Researcher: The target is adenylyl-sulfate kinase from Acaryochloris marina: MIMKSSNVVWHKSTVTRQNRQEQNGHLSTILWFTGLSGAGKSTLAHTVEDALSKMNCRTFVIDGDNIRHGLCADLGFSSEDRVENIRRIGEVAKLFTEAGIIVLSAFISPFRADRDRVRELVPEGDFIEIYCQASLEVCEERDVKGLYKKARSGEIPNFTGISSPYEPPEEPEIIVKTGEDSLEVCAQQVIEFLQERGIVQPTSA

The starting design is a 73-residue minibinder: MKKYTTEELVELVDREFGLEEHIEDMKDELYSIDLMEIVYNTVDILQAEGVDVTDENGEALMEYLEELKEKYR

Here is the predicted structure of the unmutated complex.
Amino acid sequence: MIMKSSNVVWHKSTVTRQNRQEQNGHLSTILWFTGLSGAGKSTLAHTVEDALSKMNCRTFVIDGDNIRHGLCADLGFSSEDRVENIRRIGEVAKLFTEAGIIVLSAFISPFRADRDRVRELVPEGDFIEIYCQASLEVCEERDVKGLYKKARSGEIPNFTGISSPYEPPEEPEIIVKTGEDSLEVCAQQVIEFLQERGIVQPTSA
Amino acid sequence: MKKYTTEELVELVDREFGLEEHIEDMKDELYSIDLMEIVYNTVDILQAEGVDVTDENGEALMEYLEELKEKYR
């Protein structure tokens, strides 16, 4: 009988997502923050990460500095490059979930098709779309776009301050009213959702 | 169609939109500023106004904003 050398070492030595989640004491997921520019996406994502970190969760916020300087350094600012940027962020986010990490993304993602493509990369329930709901007026007051309207010198005539297109999600997992509620309330809403889903442990009483 | 050198575009954008003033006003919350979102929105606004915004222009804006964040850190 000829003994066959096995390639099972690759399979048997693999640390699984389940193993990592058990070691971490929480599940992994993608928290995808979307909304108008100025809706508070980035601020909320960092606030939620800070809270999760204090609960001993393993988290990572994907931001422009670490994306622009490496993963997407070859991309420019065309619409095609923006779609590819989101696609790459989605693939990285998927890998973070496989590593047992709660990954947070607040990059501008105005089109449903691009967000849905990321949703399709992971199993049902592993993509949590968080809609930061704020009126256009509130968003303009909070964002540099409001300064655009104020600081016009007239060198570019017909400057109208037209907002970029945005397609709100049709069935987000969470809606946070960032235009009406405090940052603390919005962040707590996200944390409670994660606890109700069993992703993170209930807060000690 | 309007064209600018990288230096001209950065100066125009900063003068028209008060980018440095905005970053300085946000200095206690710099981590929350999404530079890519600012550049994307600026490119869209300029293109809607008939400006030919090249990738080189966009990179210069991005670099300027990064310098501002460092300046006020």

Where does it sit?

Modeller: Binder helix 3 lies against target F77, F107 and I108, with salt bridges to target K41 and R82. Helix 4 reaches target R68 and H69, and helix 1 meets the region around target E155. All structures and binding changes here are computed predictions, not laboratory measurements.

Researcher: Would the binder bind better or worse after M to Q at position 62?

Modeller: Neither; it is predicted to be similar, so M62 stays. In helix 4, methionine only grazes target R68. Glutamine packs against it and adds a hydrogen bond, with no net benefit.

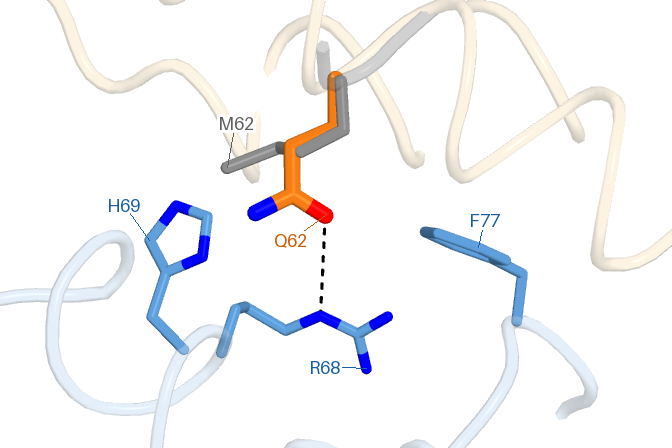
M to Q at position 62, with the old side chain gray, the new one orange, and target R68, H69 and F77 blue. Only one of the repeated predictions is pictured each time, with dashes for its possible hydrogen bonds; only those that persist from model to model count as bonds in the text.

Researcher: Suppose V to I at position 43 were introduced. What would happen?

Modeller: Predicted binding improves, making this the running best. Valine, in helix 3, just brushes target R82, while isoleucine packs against target F77. Its extra carbon probably helps it reach the ring.

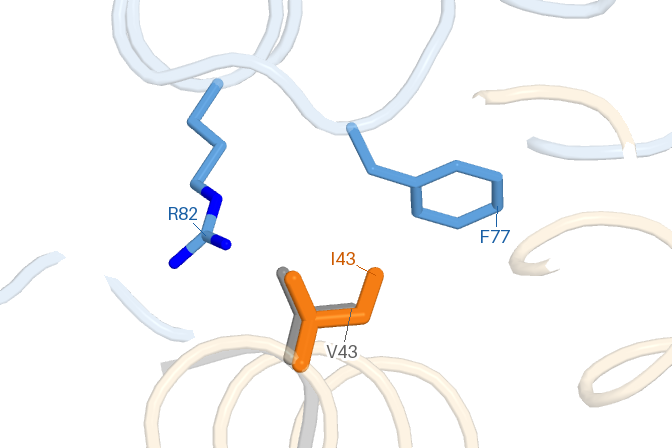
V to I at position 43, with target F77 and R82.

Researcher: Does E to D at position 20 make a better or a worse binder?

Modeller: Neither; the modelled design stays comparable and is not kept. Neither acid makes lasting contact with the target from this helix 2 position.

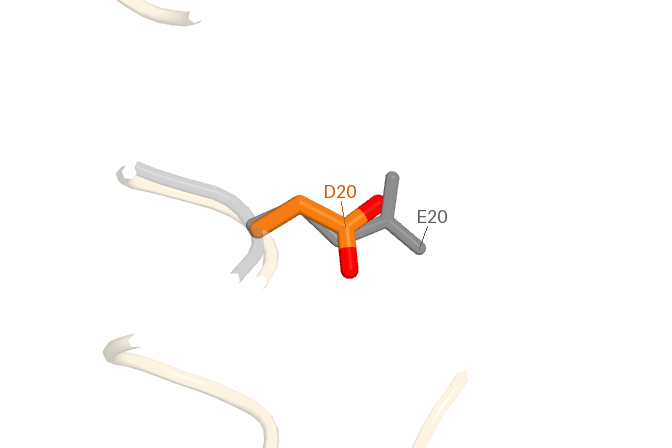
E to D at position 20, with no target residue close enough to draw.

Researcher: Could E to T at position 37 cost the binder some grip?

Modeller: Yes, the predicted grip loosens greatly. Glutamate, in helix 3, forms a salt bridge with target K41 and a hydrogen bond with target S37. Threonine still packs against target S37 and I108 but loses both bonds, presumably because it is short and uncharged.

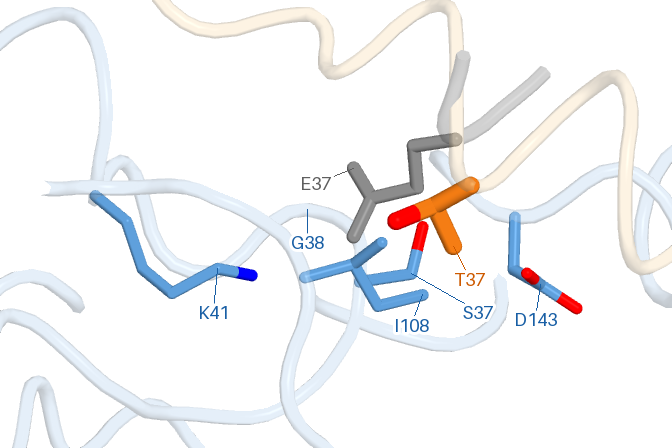
E to T at position 37, with target S37, K41 and I108.

Researcher: If D to N at position 34 were the only difference from the running best, would binding remain the same?

Modeller: No, it is expected to decrease. This loop aspartate sits near the like-charged target D65, yet neutral asparagine does not help, only skimming target D65 and A106. Binder Y31 and S32 lose their contacts, so aspartate may support the loop's shape.

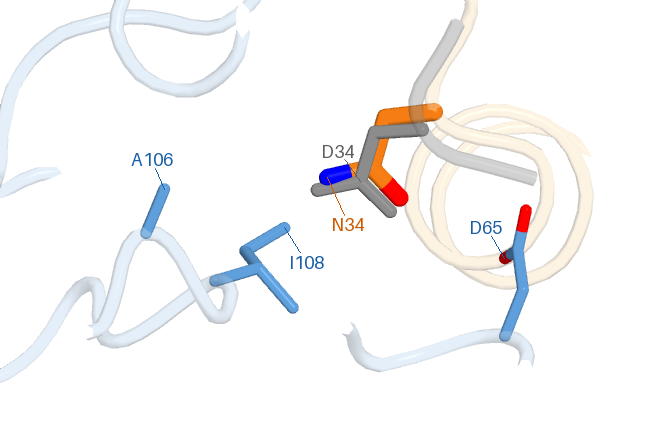
D to N at position 34, with target D65 and A106.

Researcher: How would you describe the impact of D to M at position 34?

Modeller: Strongly negative, in the prediction. Methionine gains packing against target S42 and A106, but binder Y31 and S32 again lose their original contacts. That also fits a structural role for aspartate.

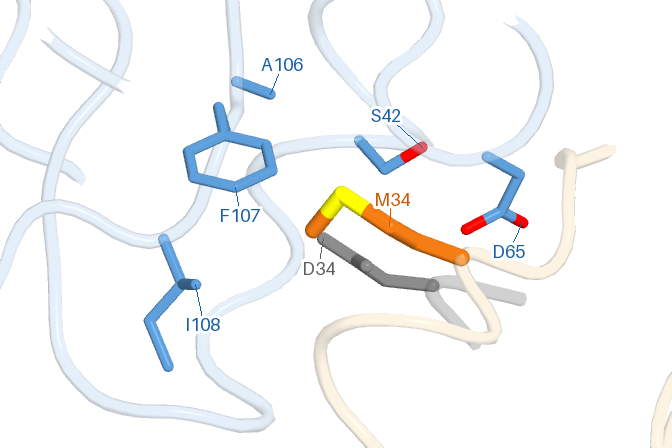
D to M at position 34, with target S42, D65 and A106.

Researcher: Is binding better or worse after I to D at position 43?

Modeller: Far worse, as modelled. Isoleucine's packing against target F77 dwindles to a light touch, and aspartate forms no salt bridge with nearby target R82. A charge probably suits this nonpolar spot poorly.

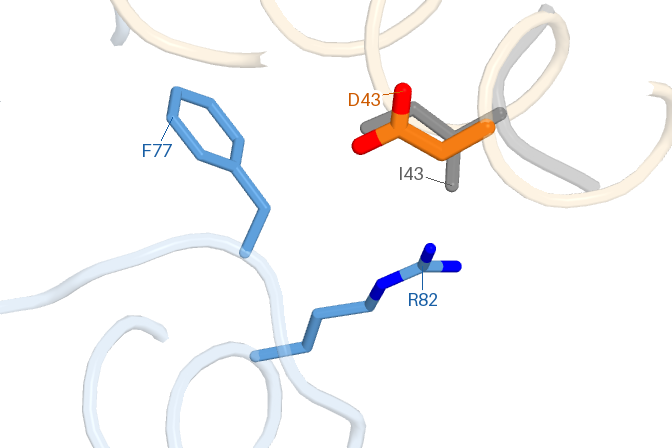
I to D at position 43, with target F77 and R82.

Researcher: Suppose L to V at position 35 and M to L at position 36 came together. What then?

Modeller: Little change is predicted, and neither is kept. Both helix 3 positions lose backbone hydrogen bonds to target D65. Leucine 36 gives up target G64 and R68 but still covers target F77 and F107, which may be enough.

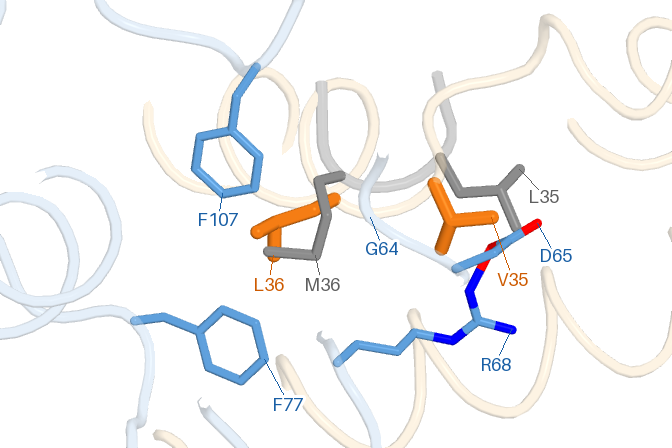
L to V at position 35 and M to L at position 36, with target D65, F77 and F107.

Researcher: Does L to R at position 35 give a better or a worse binder?

Modeller: A worse one, by prediction. Arginine gains a salt bridge with target D65 but loses leucine's backbone hydrogen bond to it. The preceding binder loop also sheds contacts, which may outweigh the charge pairing.

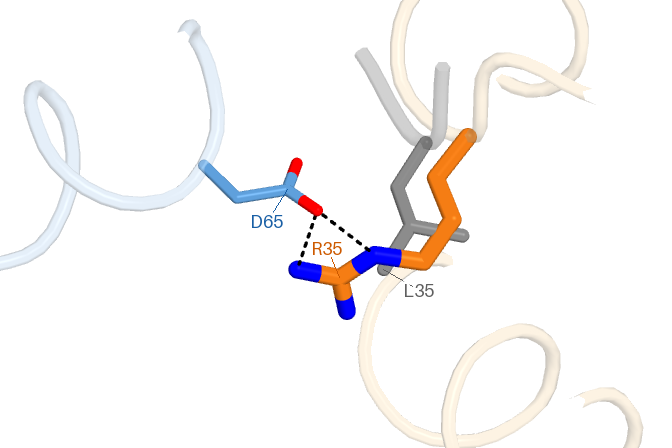
L to R at position 35, with target D65.

Researcher: Could R to K at position 15 loosen the grip?

Modeller: No, the computed grip stays about the same, and R15 remains. Arginine, in helix 1, forms a salt bridge with target E155, whereas lysine merely brushes target R152 and S153. That bridge appears dispensable.

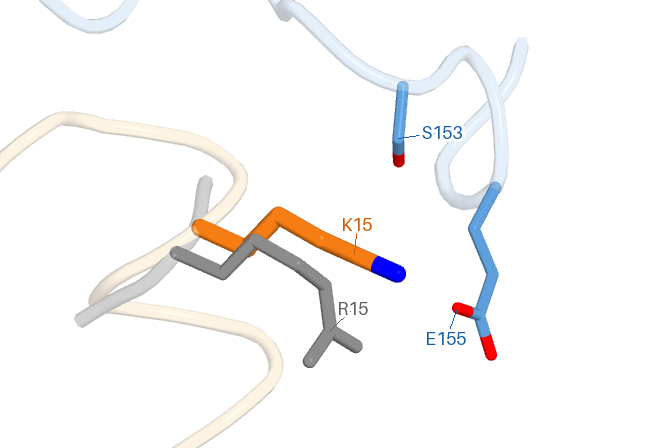
R to K at position 15, with target S153 and E155.

Researcher: With H to Y at position 22 as the only difference, would binding remain the same?

Modeller: No, predicted binding increases, and this becomes the running best. Histidine, in helix 2, hydrogen-bonds to the backbone of target D143; tyrosine instead lies against target D143 and V144. The larger ring may cover this loop better, though the binder's pose also shifts.

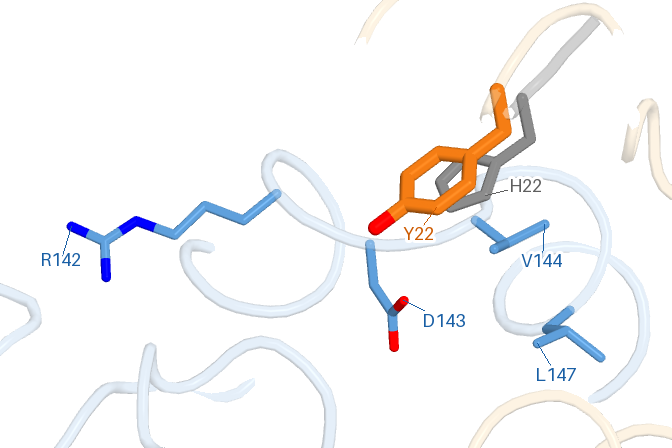
H to Y at position 22, with target D143 and V144.

Researcher: What is the impact of M to F at position 62?

Modeller: Slightly positive, as computed, so the mutation is carried forward. Methionine at this stage rests on target R68 and F77, and phenylalanine on target D65 and R68. Its flat ring may fit those side chains a little better.

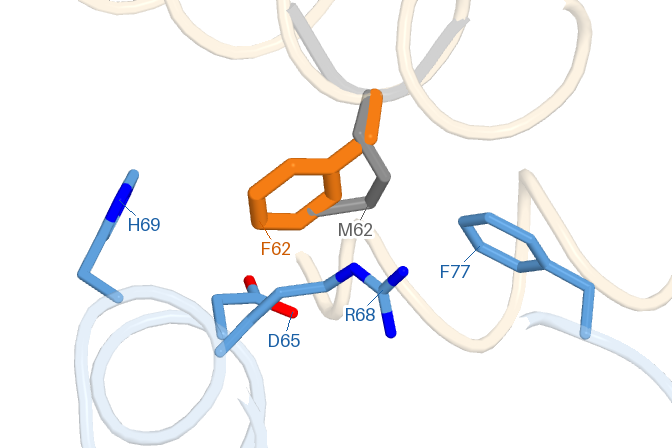
M to F at position 62, with target D65, R68 and F77.

Researcher: Would the design bind better or worse after E to W at position 49?

Modeller: Neither; similar binding is expected, and E49 stays. This helix 3 position trades a salt bridge with target K150 for packing against target I156, and the pose shifts. The gains and losses seem to cancel.

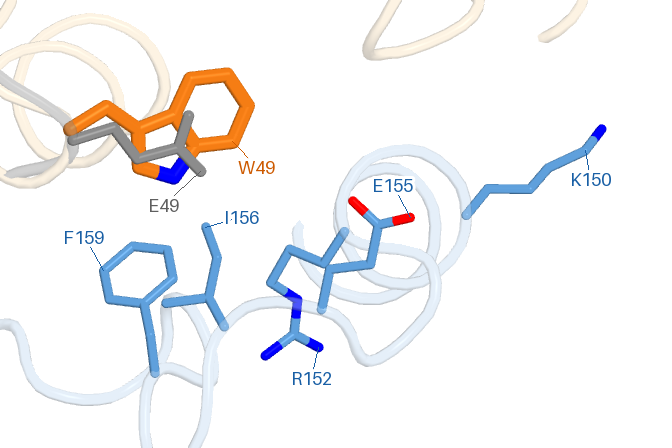
E to W at position 49, with target K150 and I156.

Researcher: Suppose Y to A at position 40 were introduced. What would happen?

Modeller: Binding is predicted to weaken. Tyrosine, in helix 3, packs among target F77, R82, F107 and I108 and hydrogen-bonds to target N85. Alanine retains only target R82, probably leaving the pocket underfilled.

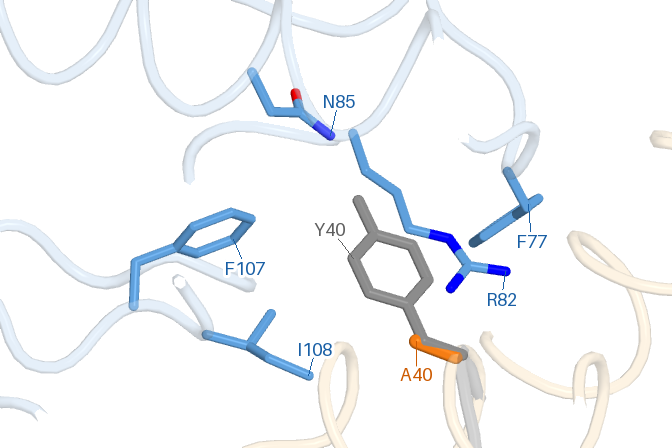
Y to A at position 40, with target F77, R82, N85, F107 and I108.

Researcher: Does T to M at position 42 make the binder better or worse?

Modeller: Worse, as modelled. Threonine, in helix 3, hardly reaches target L147. Methionine gains packing and a backbone hydrogen bond with target Y148, but the pose shifts and binder F17 and Y22 lose contacts. The added bulk may displace them.

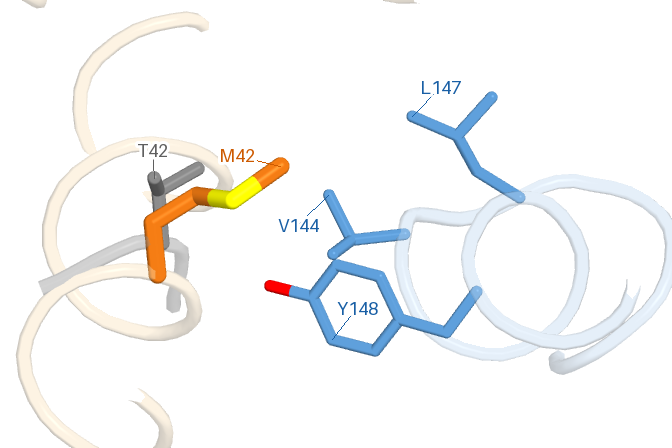
T to M at position 42, with target L147 and Y148.

Researcher: Could Y to E at position 31 cost some grip?

Modeller: Yes, a large loss is predicted. This loop tyrosine leans on target H46. Glutamate hydrogen-bonds to target S42 and H46, but the binder moves and its F17 loses contacts. The new bonds may favor a poorer overall placement.

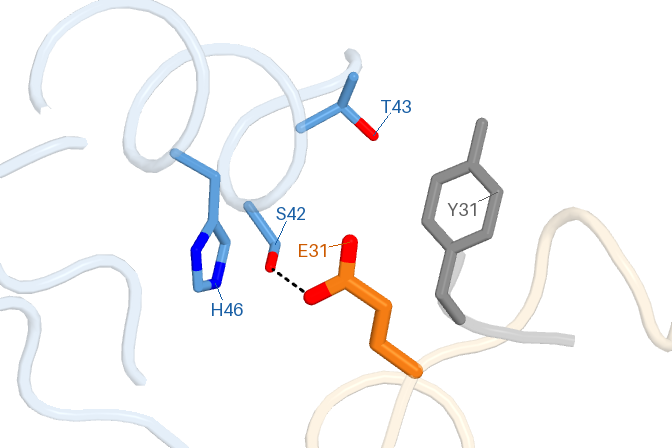
Y to E at position 31, with target S42 and H46 and the old binder laid onto the new pose.

Researcher: With E to K at position 11 and V to A at position 13, would binding remain the same?

Modeller: No, it rises slightly in the prediction, and both join the running best. Neither helix 1 position has a stable target contact before or after. Binder E16 gains a salt bridge with target K150, but the contacts do not clearly explain the gain, and neither mutation can be credited alone.

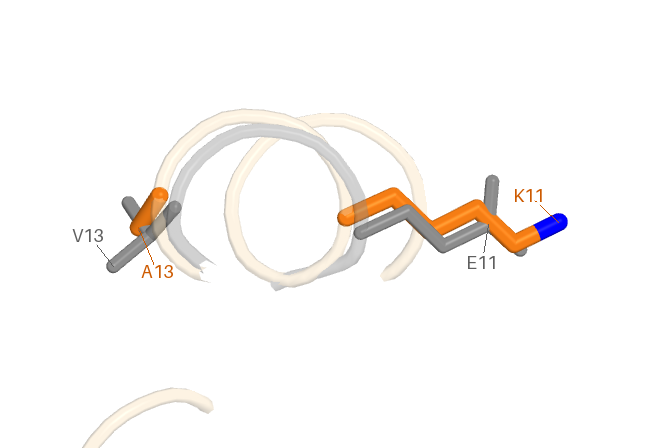
E to K at position 11 and V to A at position 13, with no target residue close enough to draw.

Researcher: How would you describe the impact of E to Q at position 37?

Modeller: Strongly negative for predicted binding. Glutamate's salt bridge with target K41 disappears, and the binder adopts a different pose, with glutamine against target P110. Since glutamine is nearly the same size, this and the threonine result point to the charge.

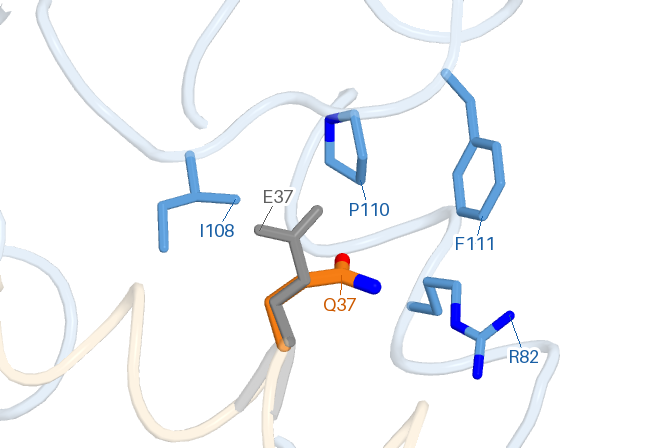
E to Q at position 37, with target I108 and P110 and the old binder laid onto the new pose.

Researcher: Is binding better or worse after D to N at position 55?

Modeller: Worse, as computed. Asparagine, in helix 4, keeps the hydrogen bond to the backbone of target F77 and removes a like charge near target D81, but loses packing against target G76. These local changes do not readily explain the decline.

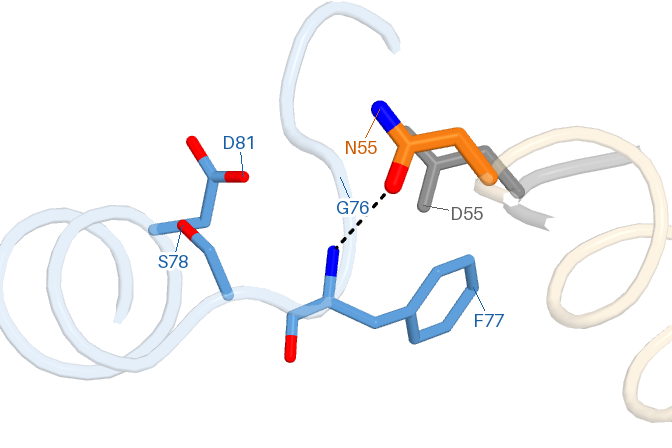
D to N at position 55, with target G76, F77 and D81.

Researcher: Which design is best overall?

Modeller: The one combining V to I at position 43, H to Y at 22, M to F at 62, E to K at 11 and V to A at 13. It is predicted to bind far better than the start, with a confidently modelled interface.

Its sequence is: MKKYTTEELVKLADREFGLEEYIEDMKDELYSIDLMEIVYNTIDILQAEGVDVTDENGEALFEYLEELKEKYR

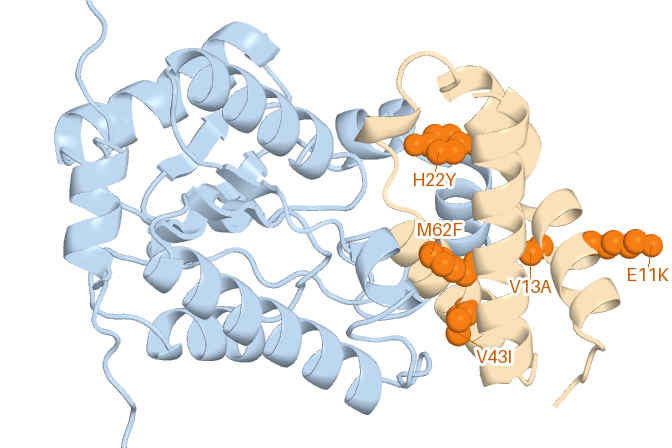
The final complex, with the target pale blue, the binder pale orange and side chains that differ from the start as orange spheres.

Researcher: What does this target want from a binder?

Modeller: The predictions favor a helix 3 that covers target F77, F107 and I108 with nonpolar and aromatic side chains: methionine or possibly leucine at 36, tyrosine at 40 and isoleucine at 43. Beside that patch, they favor glutamate at 37 for target K41, while binder D44 pairs with target R82. Around the edge, they prefer aromatic rings at binder positions 22, 31 and, mildly, 62, and aspartates at 34 and 55 despite neighboring target acids.

They argue against removing the charge at binder position 37, putting an acid at 31 or 43, shrinking 40, or introducing methionine at 34 or 42 or arginine at 35. A new local contact appears to be worth little when the surrounding interface loosens to accommodate it.